# Mutating a minibinder against TsaE

TsaE is a bacterial protein that helps make threonylcarbamoyladenosine, a modification of tRNA. The target here came from Elusimicrobiota, and its sequence may represent a single domain.

Target sequence: MAKNKKLNTRVSNIFETSSAEQTRKIGGEFSKLLKKGDIIFLKGDLGSGKTTFTQGVVNAFGNKGFARSSSFMLVCEYSGANAADKLFHLDLYRLSQATVWDIGIEEYIYGDNISIIEWADRLVGVKPNWLVEMEYVGDNNRKITIECVK

The site combined a helical surface of aromatic and acidic side chains with neighboring loops. Facing it was a helical minibinder of 89 residues.

Starting binder sequence: SERERERYNRVFKLAFPEMLAENGYELDREEYKRNAKRFKKEFERVLSDPKYRRRFLELARNSDGMSSDELVRAIKEALPPLFKKFELQ

Here is the predicted structure of the unmutated complex.
Amino acid sequence: MAKNKKLNTRVSNIFETSSAEQTRKIGGEFSKLLKKGDIIFLKGDLGSGKTTFTQGVVNAFGNKGFARSSSFMLVCEYSGANAADKLFHLDLYRLSQATVWDIGIEEYIYGDNISIIEWADRLVGVKPNWLVEMEYVGDNNRKITIECVK
Amino acid sequence: SERERERYNRVFKLAFPEMLAENGYELDREEYKRNAKRFKKEFERVLSDPKYRRRFLELARNSDGMSSDELVRAIKEALPPLFKKFELQ
Repeated sequence: MAKNKKLNTRVSNIFETSSAEQTRKIGGEFSKLLKKGDIIFLKGDLGSGKTTFTQGVVNAFGNKGFARSSSFMLVCEYSGANAADKLFHLDLYRLSQATVWDIGIEEYIYGDNISIIEWADRLVGVKPNWLVEMEYVGDNNRKITIECVK
Repeated sequence: SERERERYNRVFKLAFPEMLAENGYELDREEYKRNAKRFKKEFERVLSDPKYRRRFLELARNSDGMSSDELVRAIKEALPPLFKKFELQ
């Protein structure tokens, strides 16, 4: 089970997890703090648990099942309990700093929606509301750092 | 025309974020909306100079065949005033 810590919006919050289920639980707790328009930069190397964390966020947001890729496999759209509430999960791995703007990324990140963005180093000039860093720390253990950006 | 408008819009949508990057700016949602409008006015002011209008028209004619990265480099070369320090609000 994920450790049951409350998120403090004024400081970095550090969580250690020892299973995918615990990582999903932390994602779900984080989801409760999100507001329309929030931009989340999700950082971490391959195998750090980013997908598992995102599943937790999405499940708590709308409980509409698992993440689903959209066209071009870079944007996944989810609806909340209120169908007007939207969350987009964006994976920018295959894009450049110029390409992200050419494809119109601003409609996802500056809309009345929540956006979770992987590989956000492609988004130069954007200030996130949240930074989430995932680290592999051995075996089934992960470290999750969540920071609210002022 | 429609094609001219599309080329103009593509140049603008690439120029503004690049100006932000060149100057080390990071904008939240409201700052982005507000300063995008202000940058559009600056973009049109630069194009009111015949020298830069001529450069823009040549760039725009060639832009259909450029990747996003190629076009950003071409914009910086053709329209340097767009990338000078811009006063944010």

The target's helical surface included Trp101, Asp102, Glu106 and Tyr110, while its loops supplied Ser96, Asp112 and the stretch from Val124 to Lys127. Each variant was made from the best design so far, the incumbent, and compared with it. All structures and effects on binding were computational predictions, and none was measured.

## L20K

Leu20, in the binder's first helix, only grazed the target's Gly125 before it was changed to lysine. If L20K went ahead, the prediction said, the incumbent would be by far the better binder.

The variant could not be placed reliably on the target, and leucine stayed. So faint a contact hardly explained the result, though a charge here may have disturbed the binder's own packing.

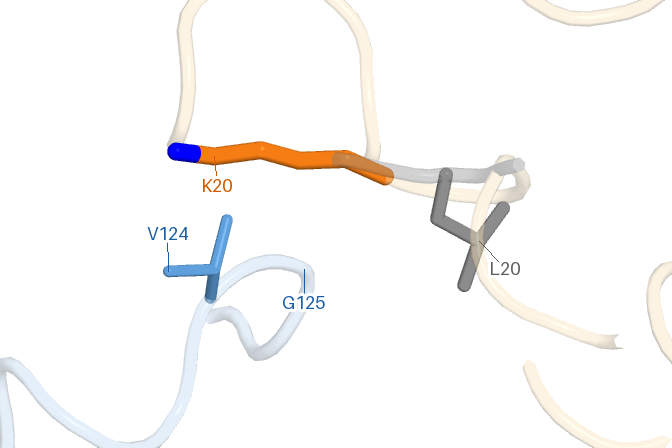
L20K overlaid on the incumbent's pose, with the old side chain in gray, the new one in orange and target Val124 and Gly125 in blue. Each close-up shows one of several predicted models, with close polar atoms joined by dashes; the text counts only contacts that most of the models share.

## R10D

Arg10, also in the first helix, formed a salt bridge with the target's Asp102, and R10D reversed its charge. The binder bearing this mutation was predicted to underperform the incumbent badly.

No convincing complex emerged, and arginine was kept. Aspartate probably turned an attraction into repulsion between two carboxylates.

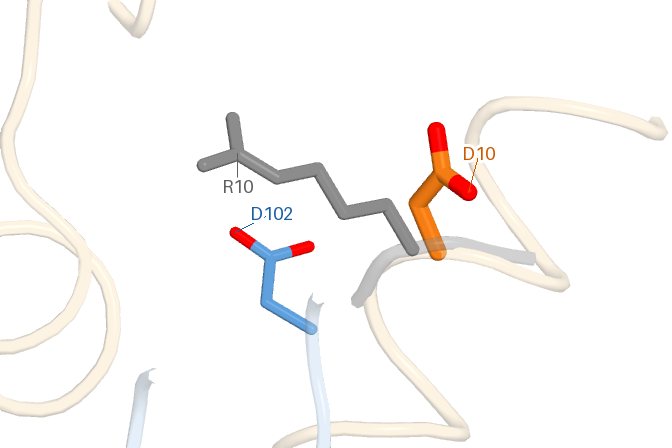
R10D overlaid on the incumbent's pose beside target Asp102.

## K13T

The binder's Lys13, which hydrogen-bonded to the backbone of target Asp102, became threonine. The computed effect on binding was strongly detrimental.

The variant had no dependable bound arrangement and was dropped. Threonine was probably too short to reach the target backbone, and it also removed a positive charge near an acidic surface.

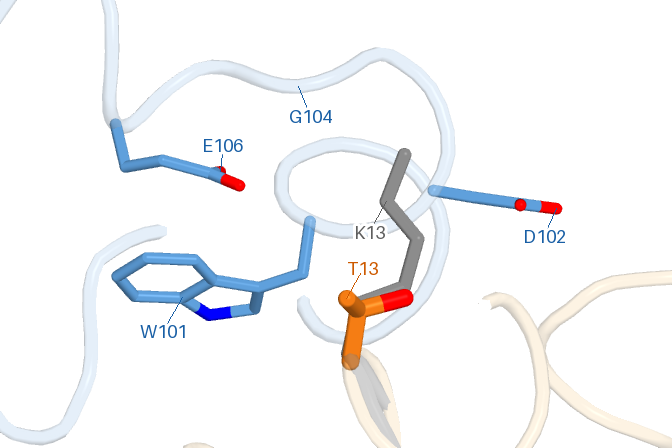
K13T overlaid on the incumbent's pose near target Trp101, Asp102 and Glu106.

## R29K

Arg29, in the binder's second helix, lay against target Tyr110, hydrogen-bonded to its backbone and formed a salt bridge with Asp112. Under R29K, predicted binding improved, and this variant became the incumbent.

Lysine kept those interactions and added a hydrogen bond to the backbone of target Gly111. Elsewhere, binder Glu18 gained a hydrogen bond to target Gln97. Lysine's compact charged tip may have fitted among the backbone carbonyls better than arginine's broad, flat one.

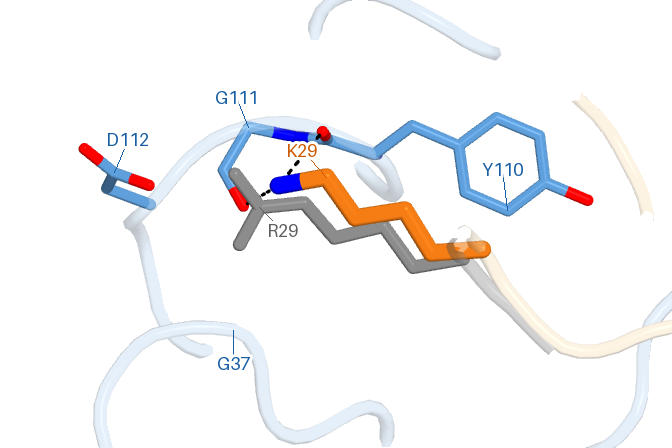
R29K with target Tyr110, Gly111 and Asp112.

## K13F+E26M

This variant put phenylalanine at binder Lys13, which touched target Asp102 and bonded to its backbone, and methionine at Glu26, a loop residue resting against target Gly125 and Lys127. When the pair was tried, modelled binding dropped sharply.

The complex was too uncertain to interpret, and neither mutation was kept. Phenylalanine's side chain cannot donate lysine's hydrogen bond, a plausible cost, but methionine's share was unknown.

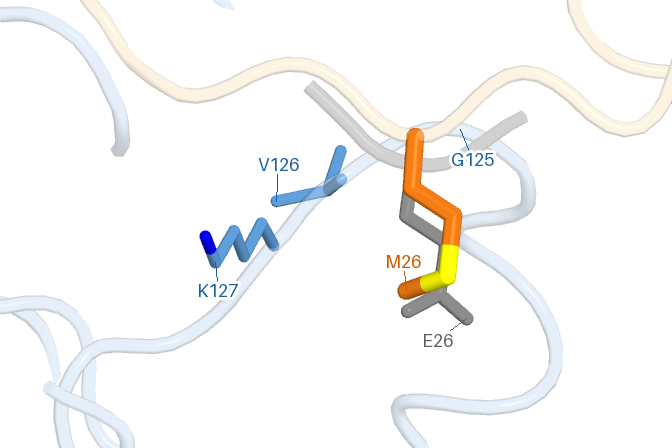
E26M with target Gly125, Val126 and Lys127.

## S68H

Ser68, in the binder's fourth helix, nestled against target Ala98, Thr99 and Asp102 and hydrogen-bonded to that aspartate. With histidine in its place, the predicted grip on the target loosened greatly.

No trustworthy placement was found, so serine remained. An imidazole ring was probably too bulky for such a close approach between helices.

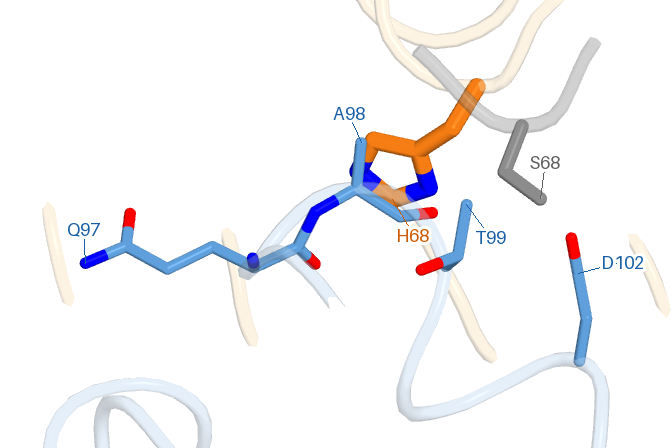
S68H with target Ala98, Thr99 and Asp102.

## D28E+Y32V

Binder Asp28, a loop residue that brushed target Lys127, became glutamate. Tyr32, which reached from the second helix to target Trp101 and Tyr110, became valine. With both in place, the incumbent was expected to be much the better binder.

The variant lacked a credible docked structure and was discarded. Valine probably could not span the target's aromatic side chains as tyrosine had, although the mutations were not tested separately.

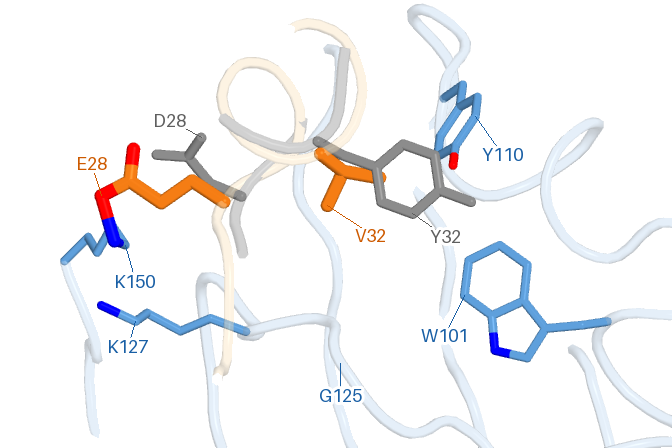
D28E+Y32V with target Trp101, Tyr110 and Lys127.

## K29R+Y32E

K29R restored arginine where the binder met target Tyr110, Gly111 and Asp112, while Y32E replaced the ring lying against target Trp101 and Tyr110 with an acid. The binder bearing both fell far short of the incumbent in the prediction.

Its position on the target was unresolved, and it was set aside. This variant amounted to the starting design plus Y32E, and that design had a defined interface, so the likely problem was trading aromatic packing for a charge.

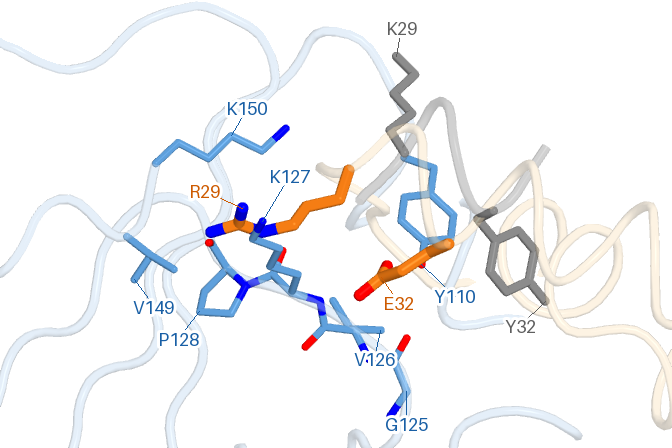
K29R+Y32E overlaid on the incumbent's pose near target Tyr110, Gly125 and Lys127.

## K13R+A21E

Binder Lys13, bonded to the backbone of target Asp102, became arginine, and Ala21, which sat against target Val124, became glutamate. The predicted effect on binding was severely detrimental, leaving the incumbent unchanged.

Arg13 bonded to the backbones of target Trp101 and Asp102, touched the tryptophan and formed a salt bridge with the aspartate. Glu21 still met Val124. However, binder Ser68 lost touch with target Thr99, as did binder Val72 with target Ala98. A carboxylate against nonpolar valine, or a less snug fourth helix, may have outweighed the gains.

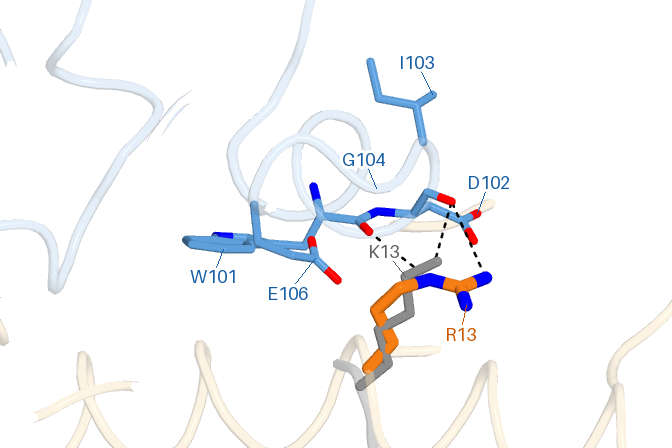
K13R with target Trp101, Asp102 and Glu106.

## L20V+Y25F

Binder Leu20, which in this incumbent rested on target Gly125, was shortened to valine. Tyr25, a loop residue skimming the same glycine, lost its hydroxyl to become phenylalanine. Computed binding improved under the pair, and both were carried forward.

Each new residue met Gly125 much as before, while the bond from binder Glu18 to target Gln97 disappeared. The contacts did not explain the gain, and neither mutation could be credited alone.

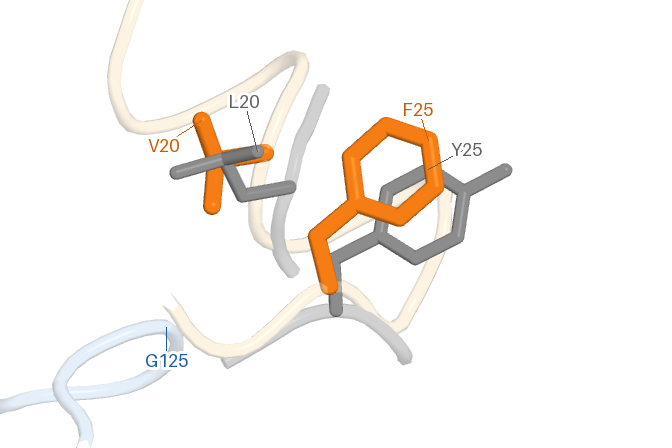
L20V+Y25F with target Gly125.

## K13R+N35E

Arginine again replaced binder Lys13 at target Asp102, this time with glutamate replacing Asn35, a second-helix residue with no consistent target contact. When this pair was tried, predicted binding held about steady, and the incumbent stayed.

Arg13 again added a bond to the backbone of target Trp101 and a salt bridge with Asp102, while Glu35 found no regular partner. Extra contacts thus brought no clear benefit. The result also hinted that A21E had been the earlier liability, although the backgrounds differed.

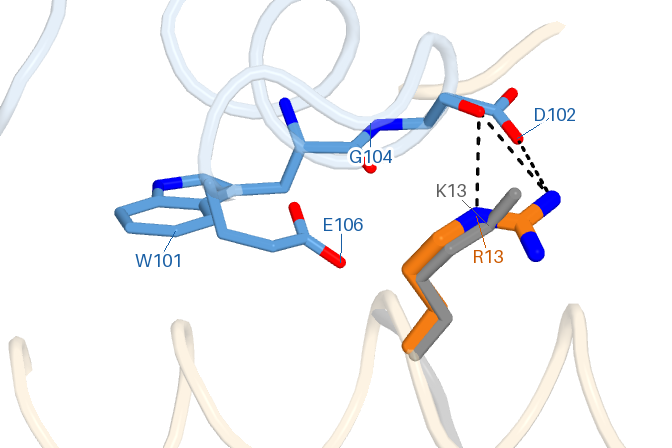
K13R with target Trp101, Asp102, Gly104 and Glu106.

## A21P+F86Y

Proline replaced binder Ala21, which touched target Val124, and tyrosine replaced Phe86, a loop residue without a lasting target contact. The variant's modelled grip loosened drastically.

No reliable complex was obtained, and both mutations were dropped. Proline lacks the backbone NH that helices use for hydrogen bonding, so it may have distorted the first helix, though F86Y could also have contributed.

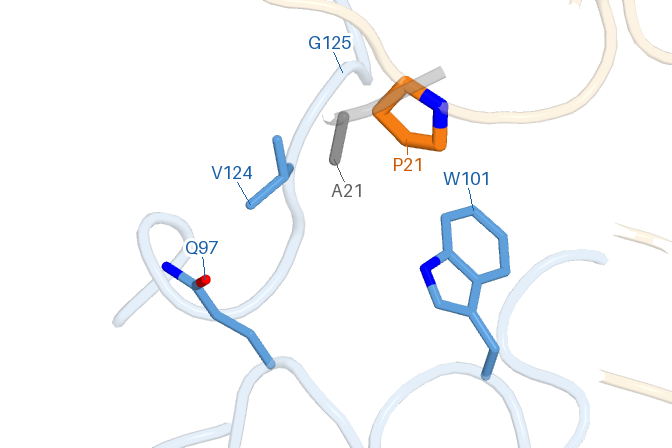
A21P with target Trp101, Val124 and Gly125.

## L27K

Binder Leu27 used its backbone to hydrogen-bond with target Tyr110 and with the backbones of Gly125 and Lys127. If lysine took its place, the incumbent was predicted to remain the better binder by a wide margin.

The variant's binding mode was uncertain, and leucine stayed. Lysine offers the same backbone groups, which suggested that leucine's nonpolar side chain helped hold the loop in shape for those bonds.

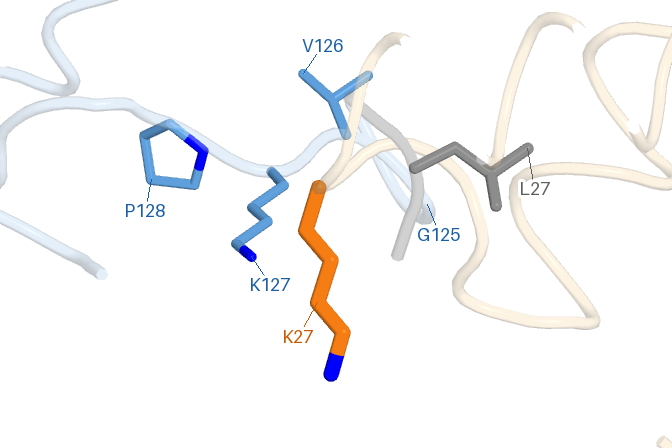
L27K overlaid on the incumbent's pose near target Gly125, Val126 and Lys127.

## P17A+E26N

Pro17, in the binder's first helix and against target Trp101, became alanine. Glu26, by now only skirting target Gly125 and Lys127, became asparagine. The binder bearing both was predicted to outperform the incumbent and took its place.

Ala17 kept the tryptophan contact, and Asn26 settled against Lys127. Binder Lys13 left target Asp102 for a hydrogen bond to the backbone of Trp101 and a salt bridge with Glu106, while binder Glu31 gained a salt bridge with target Lys127. Removing proline may have relaxed the helix, and asparagine may have reseated the loop, but their contributions could not be separated.

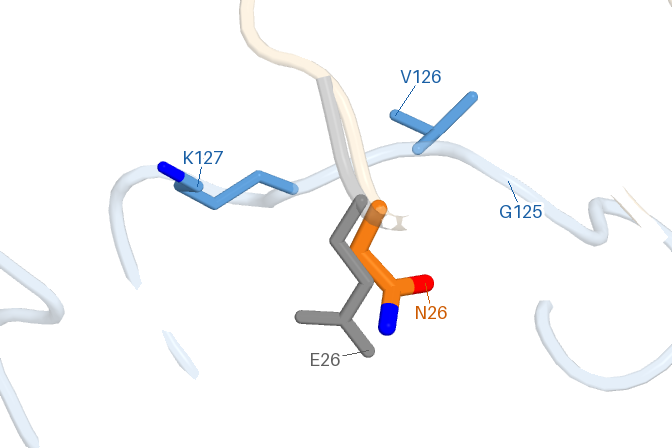
E26N with target Gly125, Val126 and Lys127.

## K13S+K29A

Serine and alanine replaced binder Lys13 and Lys29, which formed salt bridges with target Glu106 and Asp112 and bonded to the backbones of Trp101 and Tyr110, respectively. The computed effect was heavily detrimental, and both lysines were retained.

Ser13 scarcely reached Trp101 and Glu106, and Ala29 merely leaned on Tyr110. The binder shifted, separating its Tyr32 from target Trp101, its Ser68 from Thr99 and its Asp69 from Ser96. Together, the long, positive side chains probably helped set its orientation.

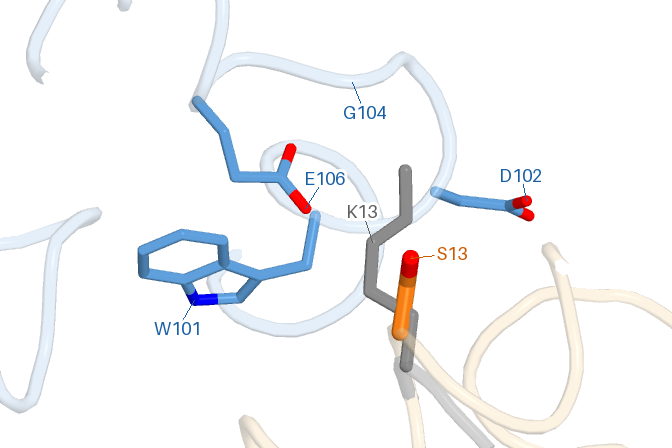
K13S with target Trp101, Asp102 and Glu106.

## K13R+A17Y

Binder Lys13, engaged with target Trp101 and Glu106, became arginine, while Ala17, against the same tryptophan, grew to tyrosine. Under these mutations, predicted binding was greatly impaired, and neither was adopted.

Arg13 bonded to the backbones of target Trp101 and Asp102 but made no bridge to Glu106. Tyr17 spread across target Gln97, Ala98 and Trp101. Binder Lys29 switched its backbone partner from Tyr110 to Gly111, binder Tyr32 gained contact with Glu106, and binder Asp69 lost its bond to Ser96. The larger pair may have nudged the interface out of alignment.

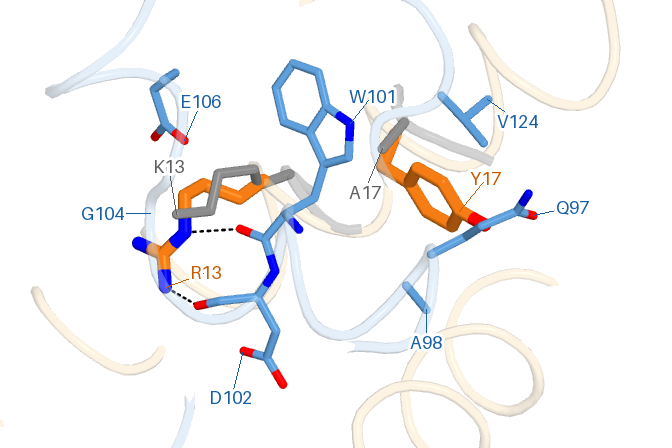
K13R+A17Y with target Gln97, Ala98, Trp101, Asp102 and Glu106.

## S68T

S68T added a methyl group to binder Ser68, which sat against target Ala98 and Thr99 and hydrogen-bonded to Asp102. The variant's predicted grip loosened, and serine was kept.

Threonine preserved the local contacts, but neighboring Asp69 lost its hydrogen bond to target Ser96. Even this much extra bulk may have displaced the fourth helix, consistent with the larger penalty for histidine.

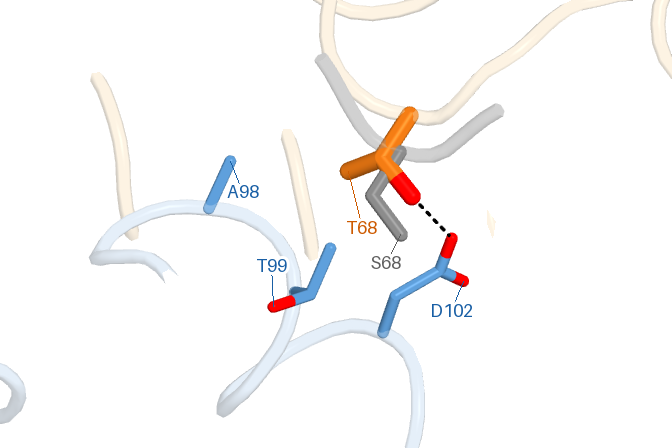
S68T with target Ala98, Thr99 and Asp102.

## The final design: P17A+L20V+Y25F+E26N+R29K

The best design combined R29K, L20V+Y25F and P17A+E26N. It was predicted to bind far better than the starting design, and its interface was modelled with confidence.

Final binder sequence: SERERERYNRVFKLAFAEMVAENGFNLDKEEYKRNAKRFKKEFERVLSDPKYRRRFLELARNSDGMSSDELVRAIKEALPPLFKKFELQ

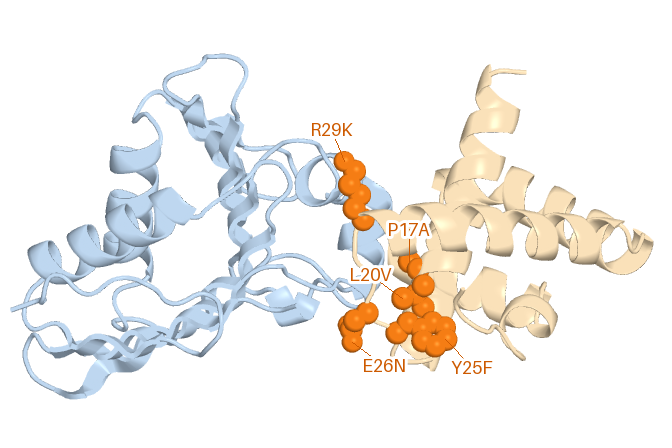
The final complex, with the target in pale blue, the binder in pale orange and side chains that differ from the start as orange spheres.

## What TsaE wants from a binder

The predictions favored long, positive side chains facing the target's acids: binder Arg10 at Asp102, Lys13 at Glu106 and Lys29 at Asp112. Lysine beat arginine at position 29, and no variant with arginine at 13 came out ahead.

Around target Trp101 and Tyr110, the favored design offered aromatic Tyr32, nonpolar Leu14 and small Ala17. Its Val20 and Ala21 gave the target's Gly125 and Val124 compact, nonpolar partners. The binder loop carried Phe25, Asn26 and the backbone bonds of Leu27, with nearby Glu31 pairing with target Lys127. In the fourth helix, the predictions preferred a small serine at 68, with Asp69 still reaching target Ser96.

They disfavored an acid at binder position 10, short side chains at 13, lysine at 20 or 27, loss of the ring at 32 and added bulk at 68. Tyrosine at 17 and glutamate or proline at 21 also looked worth avoiding, although that evidence came only from paired mutations.